The starting design is a 126-residue nanobody with no settled position on its target, the [ribosomal protein bS18]-alanine N-acetyltransferase of Lachnospira (possibly one domain of it). All structures and binding outcomes here are computed, and none is measured.

Target sequence: MNNIDIDILKEEDLDEVSRIEEETFSTPWSRDSFKDTIDNDNTLYLVAYKDGEVAGYAGLWQSLDEGEITNVAIDSRFRRLGIAYKLMNILEEKGHERGINAFFLEVRESNDKAIKLYEKLGFKHLGKRKNFYEKPREDALIMSKIINNDNN

Starting nanobody: QVQLQESGGGLVMTGGSLRLSCAVSGRTLSNGVMAWFRQAPGKEREFVSGMNLPNGATYSADSVKDRFTISRDKTKNTVYLQMNSLKPEDTAVYYCAAREGPLMFRIGLEESYNYWGQGTQVTVSS

Co-folded model of the target and the binder:
Amino acid sequence: MNNIDIDILKEEDLDEVSRIEEETFSTPWSRDSFKDTIDNDNTLYLVAYKDGEVAGYAGLWQSLDEGEITNVAIDSRFRRLGIAYKLMNILEEKGHERGINAFFLEVRESNDKAIKLYEKLGFKHLGKRKNFYEKPREDALIMSKIINNDNN
Amino acid sequence: QVQLQESGGGLVMTGGSLRLSCAVSGRTLSNGVMAWFRQAPGKEREFVSGMNLPNGATYSADSVKDRFTISRDKTKNTVYLQMNSLKPEDTAVYYCAAREGPLMFRIGLEESYNYWGQGTQVTVSS
């Protein structure tokens, strides 16, 4: 039985989320930047817990009917448990409930595992931005998912 | 409310340097984006450089990439554009722009920004 709980980012999660962020990204968000998403009407940040431990997180910023997915990370100890897929589905569901009809993200062009995950979730290739990432310098693949009310 | 005020424009010779400042007043934009756009006479407004404030990541148009640098002073709530090796084609009105929330691929699109300054003129002479 897979005991994965998902809930809104809370202040008590900030230390572990910040650690995972710093271990995952070359230009990580600060702890204060995550803190500032708490109780912010324009954000939706979710944390996954495995047996009470922070295992990963995903979040977005909303502008009108669009959502920019900014951070998706799974702690290395908790990979291969389907947590990223579950986080993204719930993020999309809750985002759609708030009126988001288009989700956007970017990912390193070399990150085949993340790209395959996003394709499985129904994200499509929208374009590419040259030299978007640093450390190392790399192109970004831009992906989007458009949701219609009836059957998308 | 967020208000933006540019300063530092002026007349400079080709090859010279200028530093533009954009002071932010009102609400703090700790999770926002700050960007510079410019509009030359008779042309559309175009993206110059931008910064996602949560992580400090910067992005610049190819035409200025090796000559212009965006930076900020966190303590003064101010964003700067350092312009080096200026050319006559850099002559334009430069605008500071901002929004709440980070941007990634849309950082170069002017419609992504909610707040705009009045602009400051930069003129590069031969």
């Amino acid at each position: 039985m897979n005991n994965i709980d998902i809930d809104i980012l809370k202040e008590e999660d900030l230390d572990e989320v910040s650690r995972i962020e710093e271990e995952t990204f070359s230009t990580p968000w600060s702890r204060d930047s995550f803190k500032d998403t708490i109780d912010n009407d324009n954000t939706l940040y979710l944390v996954a817990y495995k047996d009470g431990e922070v295992a990963g997180y995903a979040g977005l910023w909303q502008s009108l009917d669009e959502g920019e997915i900014t951070n998706v990370a799974i702690d290395s100890r908790f990979r291969r448990l389907g947590i990223a897929y579950k986080l993204m589905n719930i993020l999309e569901e809750k985002g759609h409930e708030r009126g988001i009809n288009a989700f956007f993200l970017e990912v390193r062009e070399s990150n085949d595992k993340a790209i395959k995950l996003y394709e499985k979730l129904g994200f499509k290739h929208l374009g590419k931005r040259k030299n978007f990432y640093e450390k190392p310098r790399e192109d970004a693949l831009i992906m989007s998912k458009i949701i219609n009310n009836d059957n998308n | 409310q967020v208000q933006l005020q540019e300063s530092g424009g002026g007349l400079v010779m080709t090859g010279g340097s200028l530093r533009l400042s954009c002071a932010v007043s009102g609400r703090t934009l700790s999770n926002g984006v700050m960007a510079w756009f410019r509009q030359a006479p008779g042309k559309e407004r175009e993206f110059v450089s931008g910064m996602n404030l949560p992580n400090g990541a910067t992005y610049s148009a190819d035409s200025v990439k090796d000559r212009f640098t965006i930076s900020r002073d966190k303590t003064k709530n101010t964003v700067y554009l350092q312009m080096n090796s200026l050319k006559p084609e850099d002559t334009a009105v430069y605008y500071c722009a901002a929004r709440e929330g980070p941007l990634m691929f849309r950082i170069g699109l002017e419609e992504s920004y909610n707040y705009w300054g009045q602009g400051t003129q930069v003129t590069v002479s031969s």

Numbering runs sequentially along each chain, without an antibody scheme. Each trial mutates the parent sequence, meaning the best nanobody so far, and is compared with it.

## Trial 1: Position 54

What does proline 54 to leucine do in CDR2, where the unplaced nanobody has no dependable contacts? The variant ranks lower. It remains unplaced, so contacts cannot explain why.

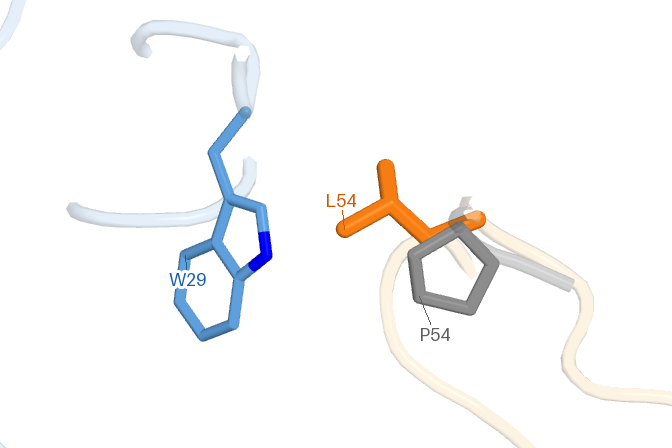
Proline 54 to leucine near target Trp29, with the old binder laid onto the new pose; close-ups show old side chains gray, new ones orange and target residues blue. The close-ups each come from a single predicted structure, whose polar contacts are dashed; the text follows the consensus of the predictions, so the two can differ.

## Trial 2: Position 101

Gly101, in CDR3, has no known partner either. How does glycine 101 to proline fare? It is expected to hurt, and no reliable pose emerges. Proline may forbid a backbone shape that glycine allows.

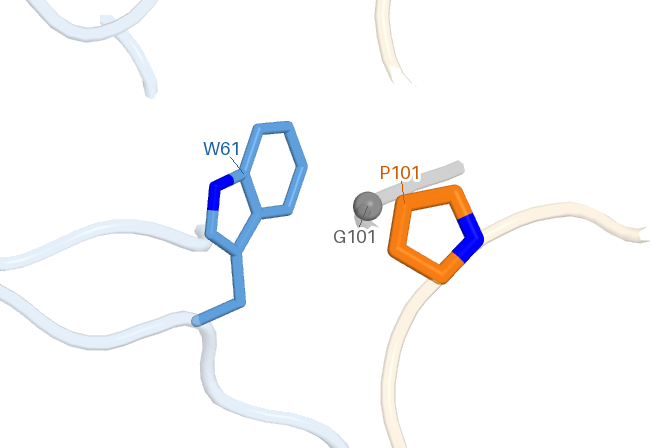
Glycine 101 to proline, with target Trp61.

## Trial 3: Positions 100 and 105

What about glutamate 100 to leucine with phenylalanine 105 to leucine, both CDR3 sites without established contacts? Predicted binding is weaker. The placement stays uncertain, and neither mutation can be blamed alone.

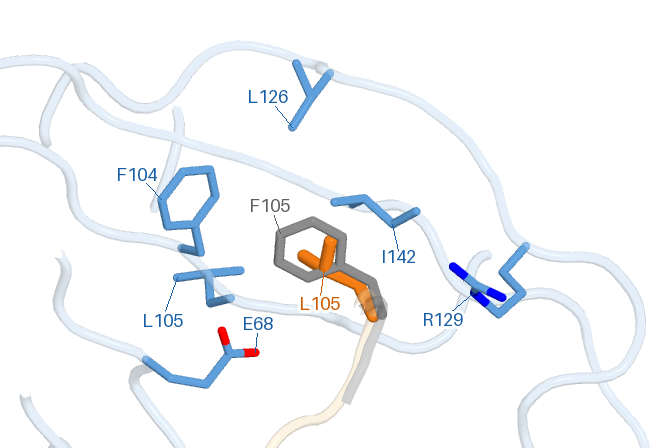
Phenylalanine 105 to leucine, with target Glu68, Phe104, Arg129 and their neighbors.

## Trial 4: Position 100

With Glu100 still lacking a defined partner, what does glutamate 100 to valine do? The rank is essentially unchanged. Val100 rests against target Trp61, a plausible nonpolar pairing, but the starting design remains the parent sequence.

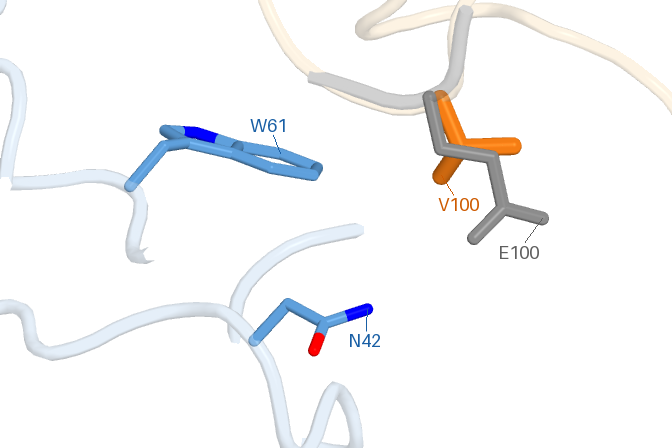
Glutamate 100 to valine, with target Asn42 and Trp61.

## Trial 5: Position 31

Asn31, in CDR1, has no assigned contacts. Does asparagine 31 to arginine matter? The long, positive side chain is expected to hurt. No trustworthy pose appears to suggest a cause.

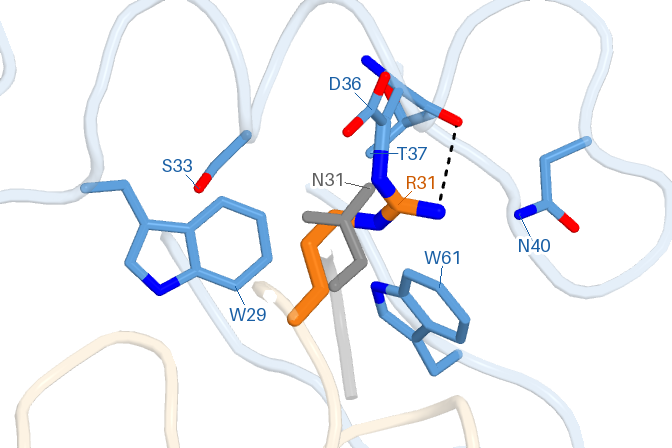
Asparagine 31 to arginine, with target Trp29, Asp36, Trp61 and nearby residues.

## Trial 6: Position 55

How does asparagine 55 to leucine compare, at a CDR2 site with no known contacts? It ranks lower. Leucine lacks asparagine's hydrogen-bonding amide, but with the nanobody still unplaced, that explanation is a guess.

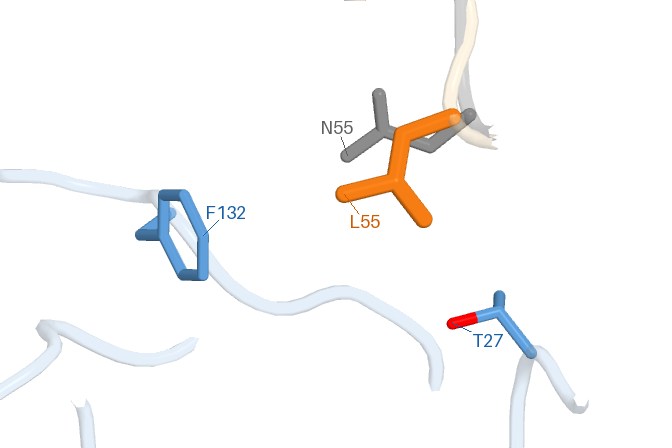
Asparagine 55 to leucine near target Thr27 and Phe132, with the old binder laid onto the new pose.

## Trial 7: Positions 29 and 102

What follows from leucine 29 to serine in CDR1 and proline 102 to valine in CDR3, neither with a defined partner? Predicted binding is stronger, and this becomes the parent sequence.

The nanobody now has a defined pose. Its Val102 nestles against target Trp29, Trp61 and Thr70, and its backbone hydrogen-bonds to target Glu68. Valine suits an aromatic surface and, unlike proline, has a backbone NH to donate. The binder's Ser29 makes no lasting contact, which points toward valine, although the mutations are not tested separately.

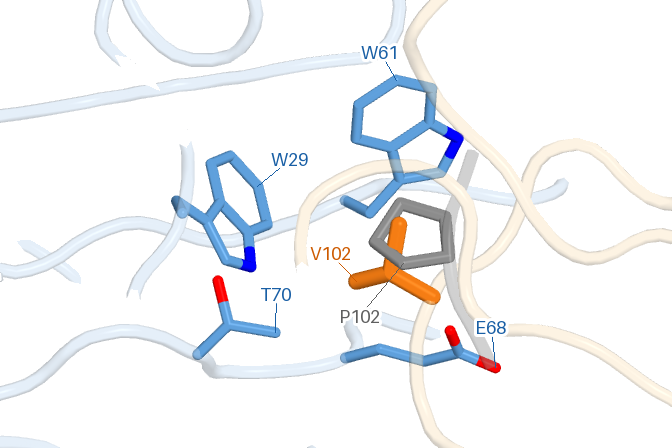
Proline 102 to valine, with target Trp29, Trp61, Glu68 and Thr70.

## Trial 8: Position 101

Gly101 now grazes target Trp61 and Glu68. What happens with glycine 101 to isoleucine? The variant ranks far lower and loses its defined pose. Taken with the proline result, this suggests that the loop needs glycine's small size or flexibility.

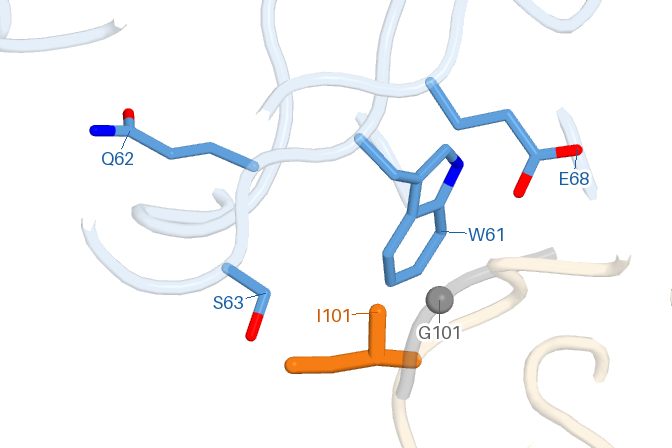
Glycine 101 to isoleucine, with target Trp61, Gln62, Ser63 and Glu68.

## Trial 9: Position 54

Pro54 lies against target Trp29 and shares a backbone-to-backbone hydrogen bond with target Ser30. What does proline 54 to lysine bring? It is predicted to destabilize the complex greatly, leaving no reliable placement. Since leucine also ranks lower, proline's compact, rigid ring may matter more than nonpolar character alone.

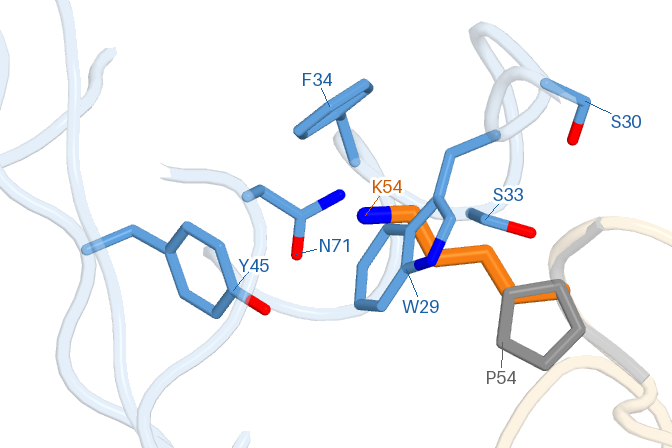
Proline 54 to lysine near target Trp29, Ser30 and Ser33, with the variant laid onto the earlier pose.

## Trial 10: Position 106

The binder's Arg106, in CDR3, forms a salt bridge with target Glu66. How does arginine 106 to lysine fare? Predicted binding is about the same. Lysine keeps the bridge, although binder Glu100 slips off target Trp61. Positive charge seems sufficient here, and the parent sequence keeps arginine.

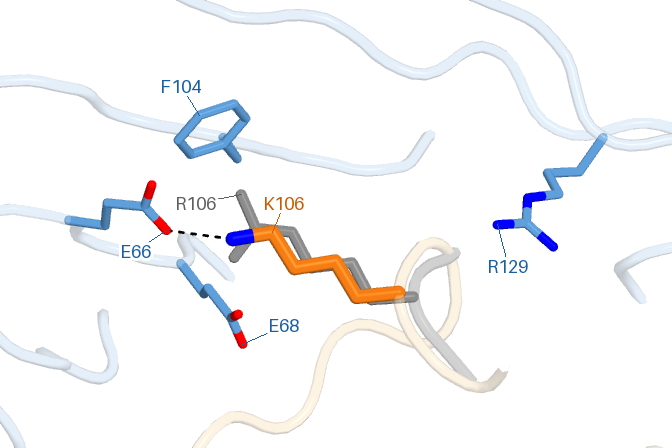
Arginine 106 to lysine, with target Glu66, Glu68, Phe104 and Arg129.

## Trial 11: Positions 54 and 102

Pro54 meets target Trp29 and Ser30, while Val102 meets target Trp29, Trp61, Thr70 and Glu68. What comes of proline 54 to isoleucine with valine 102 to threonine? The pair is expected to hurt.

Ile54 still touches target Trp29 but loses the backbone bond, and Thr102 only skims target Trp29, Glu68 and Thr70. The binder's Ser30 also loses its hydrogen bonds to target Ser33 and Asp36. Threonine's hydroxyl may suit the aromatic patch poorly, but either mutation could be responsible.

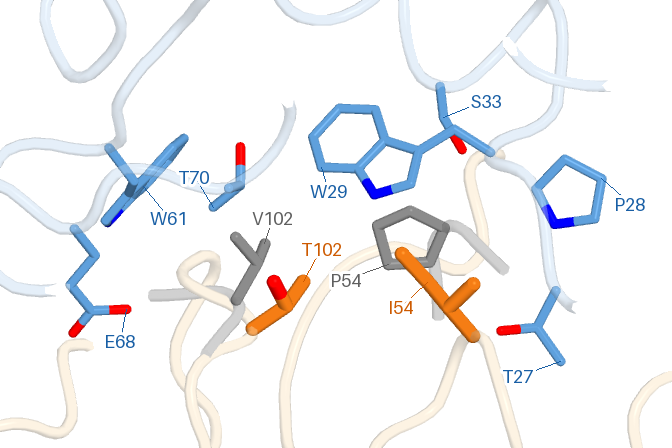
Valine 102 to threonine and proline 54 to isoleucine, with target Trp29, Trp61, Glu68, Thr70 and their neighbors.

## Trial 12: Position 105

The binder's Phe105 sits against target Phe104, Glu106 and Ile142, with backbone hydrogen bonds to target Glu106 and Arg129. What is the effect of phenylalanine 105 to methionine? Predicted binding is weaker.

Of those partners, Met105 keeps only target Phe104. Binder Met104 gains a backbone bond to target Glu68, but binder Arg99 loses its salt bridge to that residue. A flat ring probably braces the loop against the target's strands better than a flexible chain.

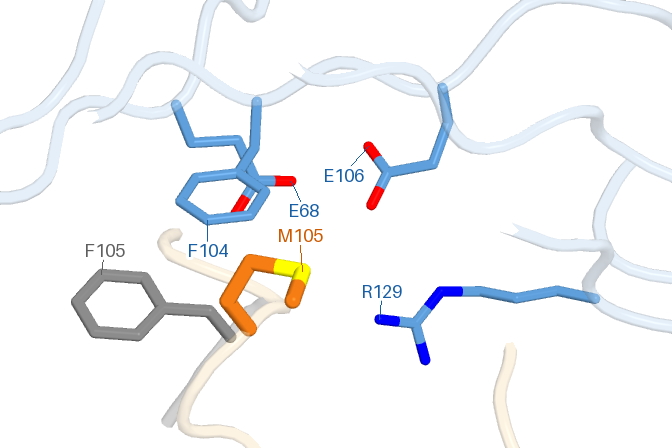
Phenylalanine 105 to methionine near target Glu68, Phe104, Glu106 and Arg129, with the old binder laid onto the new pose.

## Trial 13: Positions 55 and 104

Binder Asn55 hydrogen-bonds to the backbone of target Thr27 and leans on that residue and target Trp29. Binder Met104 touches target Phe132 and bonds through its backbone to target Glu106. How do asparagine 55 to tyrosine and methionine 104 to histidine fare together? They rank far lower, and the pose becomes uncertain. Tyrosine may crowd the target's loop, or histidine may pack less well than methionine; the trial cannot tell which.

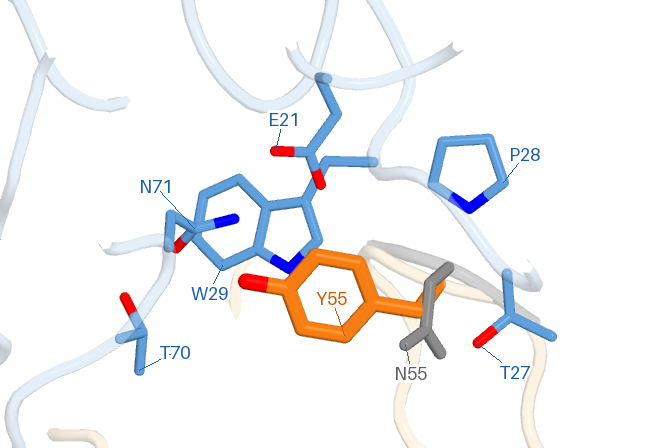
Asparagine 55 to tyrosine near target Thr27, Pro28 and Trp29, with the variant laid onto the earlier pose.

## Trial 14: Position 103

Binder Leu103, in CDR3, lies across target Glu68, Phe104, Leu105 and Glu106, with a backbone bond to Glu68. What does leucine 103 to valine do? It is predicted to destabilize the complex. Val103 merely brushes target Ser63 and Glu68, the Arg99 salt bridge disappears, and binder Glu100 leaves target Asn42 and Trp61. Valine may be too short to fill this site.

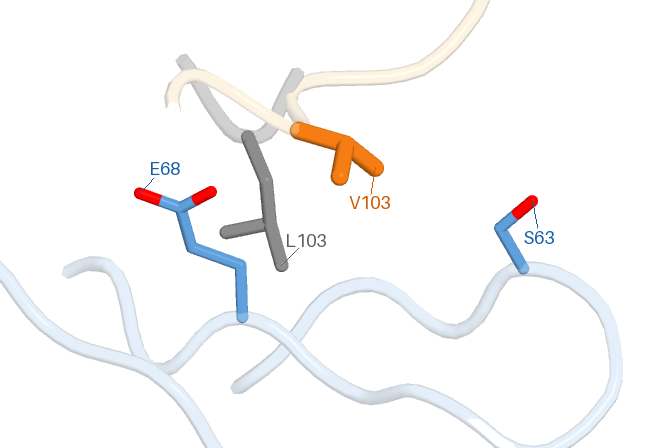
Leucine 103 to valine near target Ser63 and Glu68, with the old binder laid onto the new pose.

## Trial 15: Position 103

Starting from those same leucine contacts, what about leucine 103 to phenylalanine? The rank hardly moves, and leucine stays. Phe103 settles on target Glu66, Gly67 and Glu68. The same Arg99 and Glu100 contacts are lost as with valine, but binder Met104 and Phe105 gain backbone bonds to target Glu68, and Phe105 reaches target Leu126. This rearrangement may offset the losses.

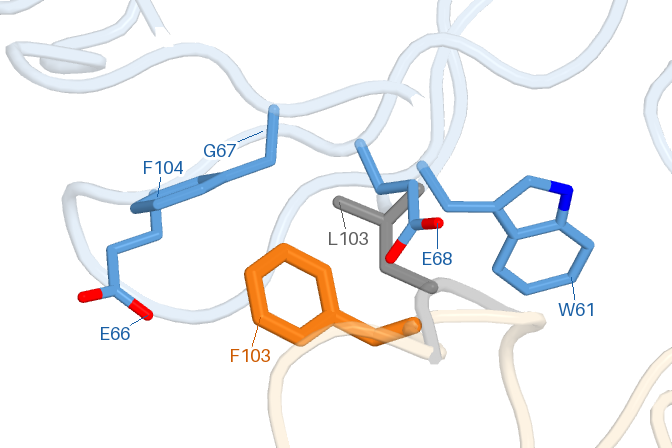
Leucine 103 to phenylalanine near target Glu66, Gly67 and Glu68, with the old binder laid onto the new pose.

## Trial 16: Position 100

Glu100 hydrogen-bonds to target Asn42 and rests on target Trp61. What does glutamate 100 to valine do in this parent sequence? It is expected to help, and it is carried forward.

Val100 fits against target Asn42 and Ser63. Binder Ser29 gains a backbone bond to target Asn40, while Pro54 reaches target Trp61 and bonds to target Ser33. Binder Ser30 loses its hydrogen bonds, and Asn31 eases off target Trp61. Removing a negative charge near an acidic surface may help, though the level result in trial 4 suggests that the benefit depends on the mutations of trial 7.

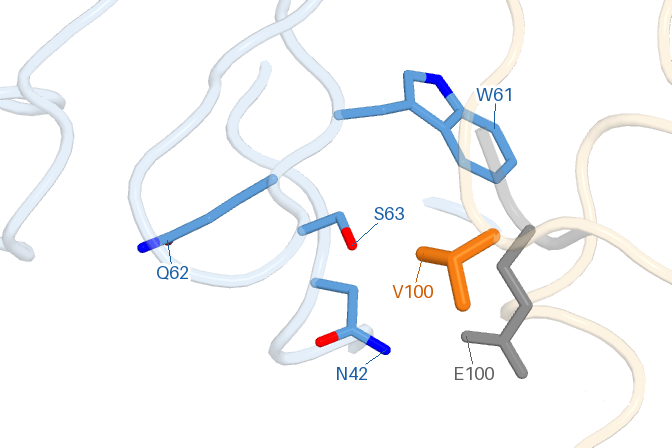
Glutamate 100 to valine, with target Asn42, Trp61, Gln62 and Ser63.

## Trial 17: Positions 59 and 103

Tyr59, in CDR2, has no lasting contact, while Leu103 still spans target Glu68, Phe104, Leu105 and Glu106. What results from tyrosine 59 to tryptophan with leucine 103 to isoleucine? Predicted binding is much weaker, with no dependable pose. Isoleucine, like valine, branches next to the backbone, whereas leucine and phenylalanine do not. That shape may fit poorly, although tryptophan could also be the cause.

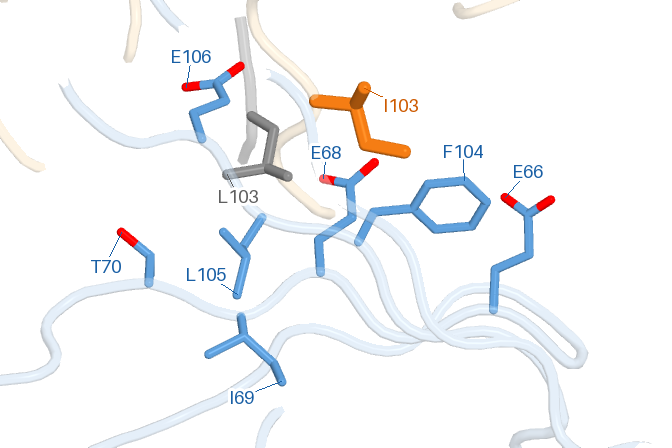
Leucine 103 to isoleucine near target Glu68, Phe104, Leu105 and Glu106, with the variant laid onto the earlier pose.

## Trial 18: Position 31

Asn31 makes only glancing contact with target Trp61. Does asparagine 31 to threonine matter? The variant ranks higher and becomes the parent sequence. Thr31 touches target Trp61 just as lightly, and binder Val100 loses target Asn42, so the contacts do not explain the gain.

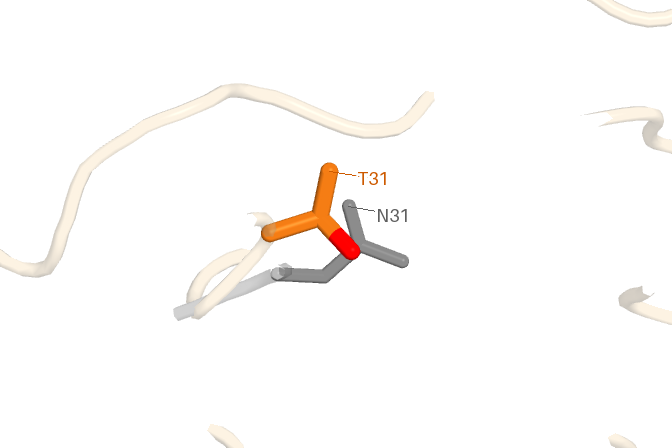
Asparagine 31 to threonine, with no target residue close enough to be drawn.

## What this target wants

The best design carries leucine 29 to serine, asparagine 31 to threonine, glutamate 100 to valine and proline 102 to valine. It ranks far higher than the start, and its predicted interface is moderately certain.

Final nanobody: QVQLQESGGGLVMTGGSLRLSCAVSGRTSSTGVMAWFRQAPGKEREFVSGMNLPNGATYSADSVKDRFTISRDKTKNTVYLQMNSLKPEDTAVYYCAARVGVLMFRIGLEESYNYWGQGTQVTVSS

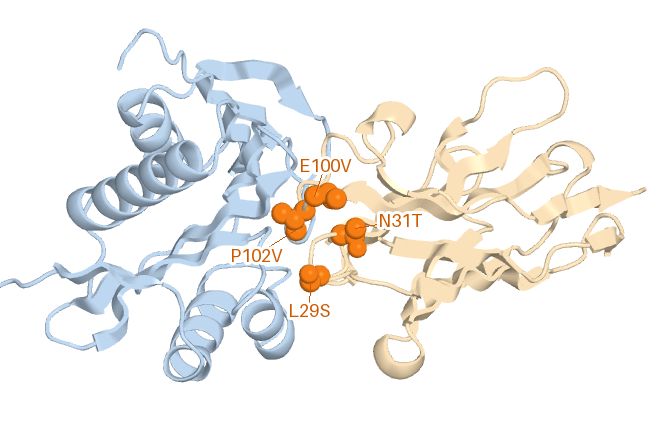
The final complex, with the target pale blue, the binder pale orange and side chains that differ from the start as orange spheres.

The predictions favor a CDR3 that lays nonpolar side chains on the target's strands and bonds through its backbone to target Glu68, Glu106 and Arg129. In the binder, that means valine at 100, glycine at 101, valine at 102 against target Trp61 and Thr70, leucine or phenylalanine at 103, methionine at 104 beside target Phe132, and phenylalanine at 105 against target Phe104 and Ile142. Positive charges flank this stretch: Arg99 pairs with target Glu68, and arginine or lysine at 106 with target Glu66.

In CDR2, the predictions favor Pro54 against target Trp29 and Trp61, and Asn55 bonded to the backbone of target Thr27. In CDR1, they favor the small polar Ser29 and Thr31, with Ser29 and Ser30 meeting target Asn40 and Asn42.

They disfavor replacing the binder's Gly101, Pro54 or Asn55, putting arginine at 31, and giving up the ring at 105. Branching next to the backbone at 103 also looks unfavorable. Threonine at 102, histidine at 104 and tryptophan at 59 are suspect, but each is seen only alongside another mutation.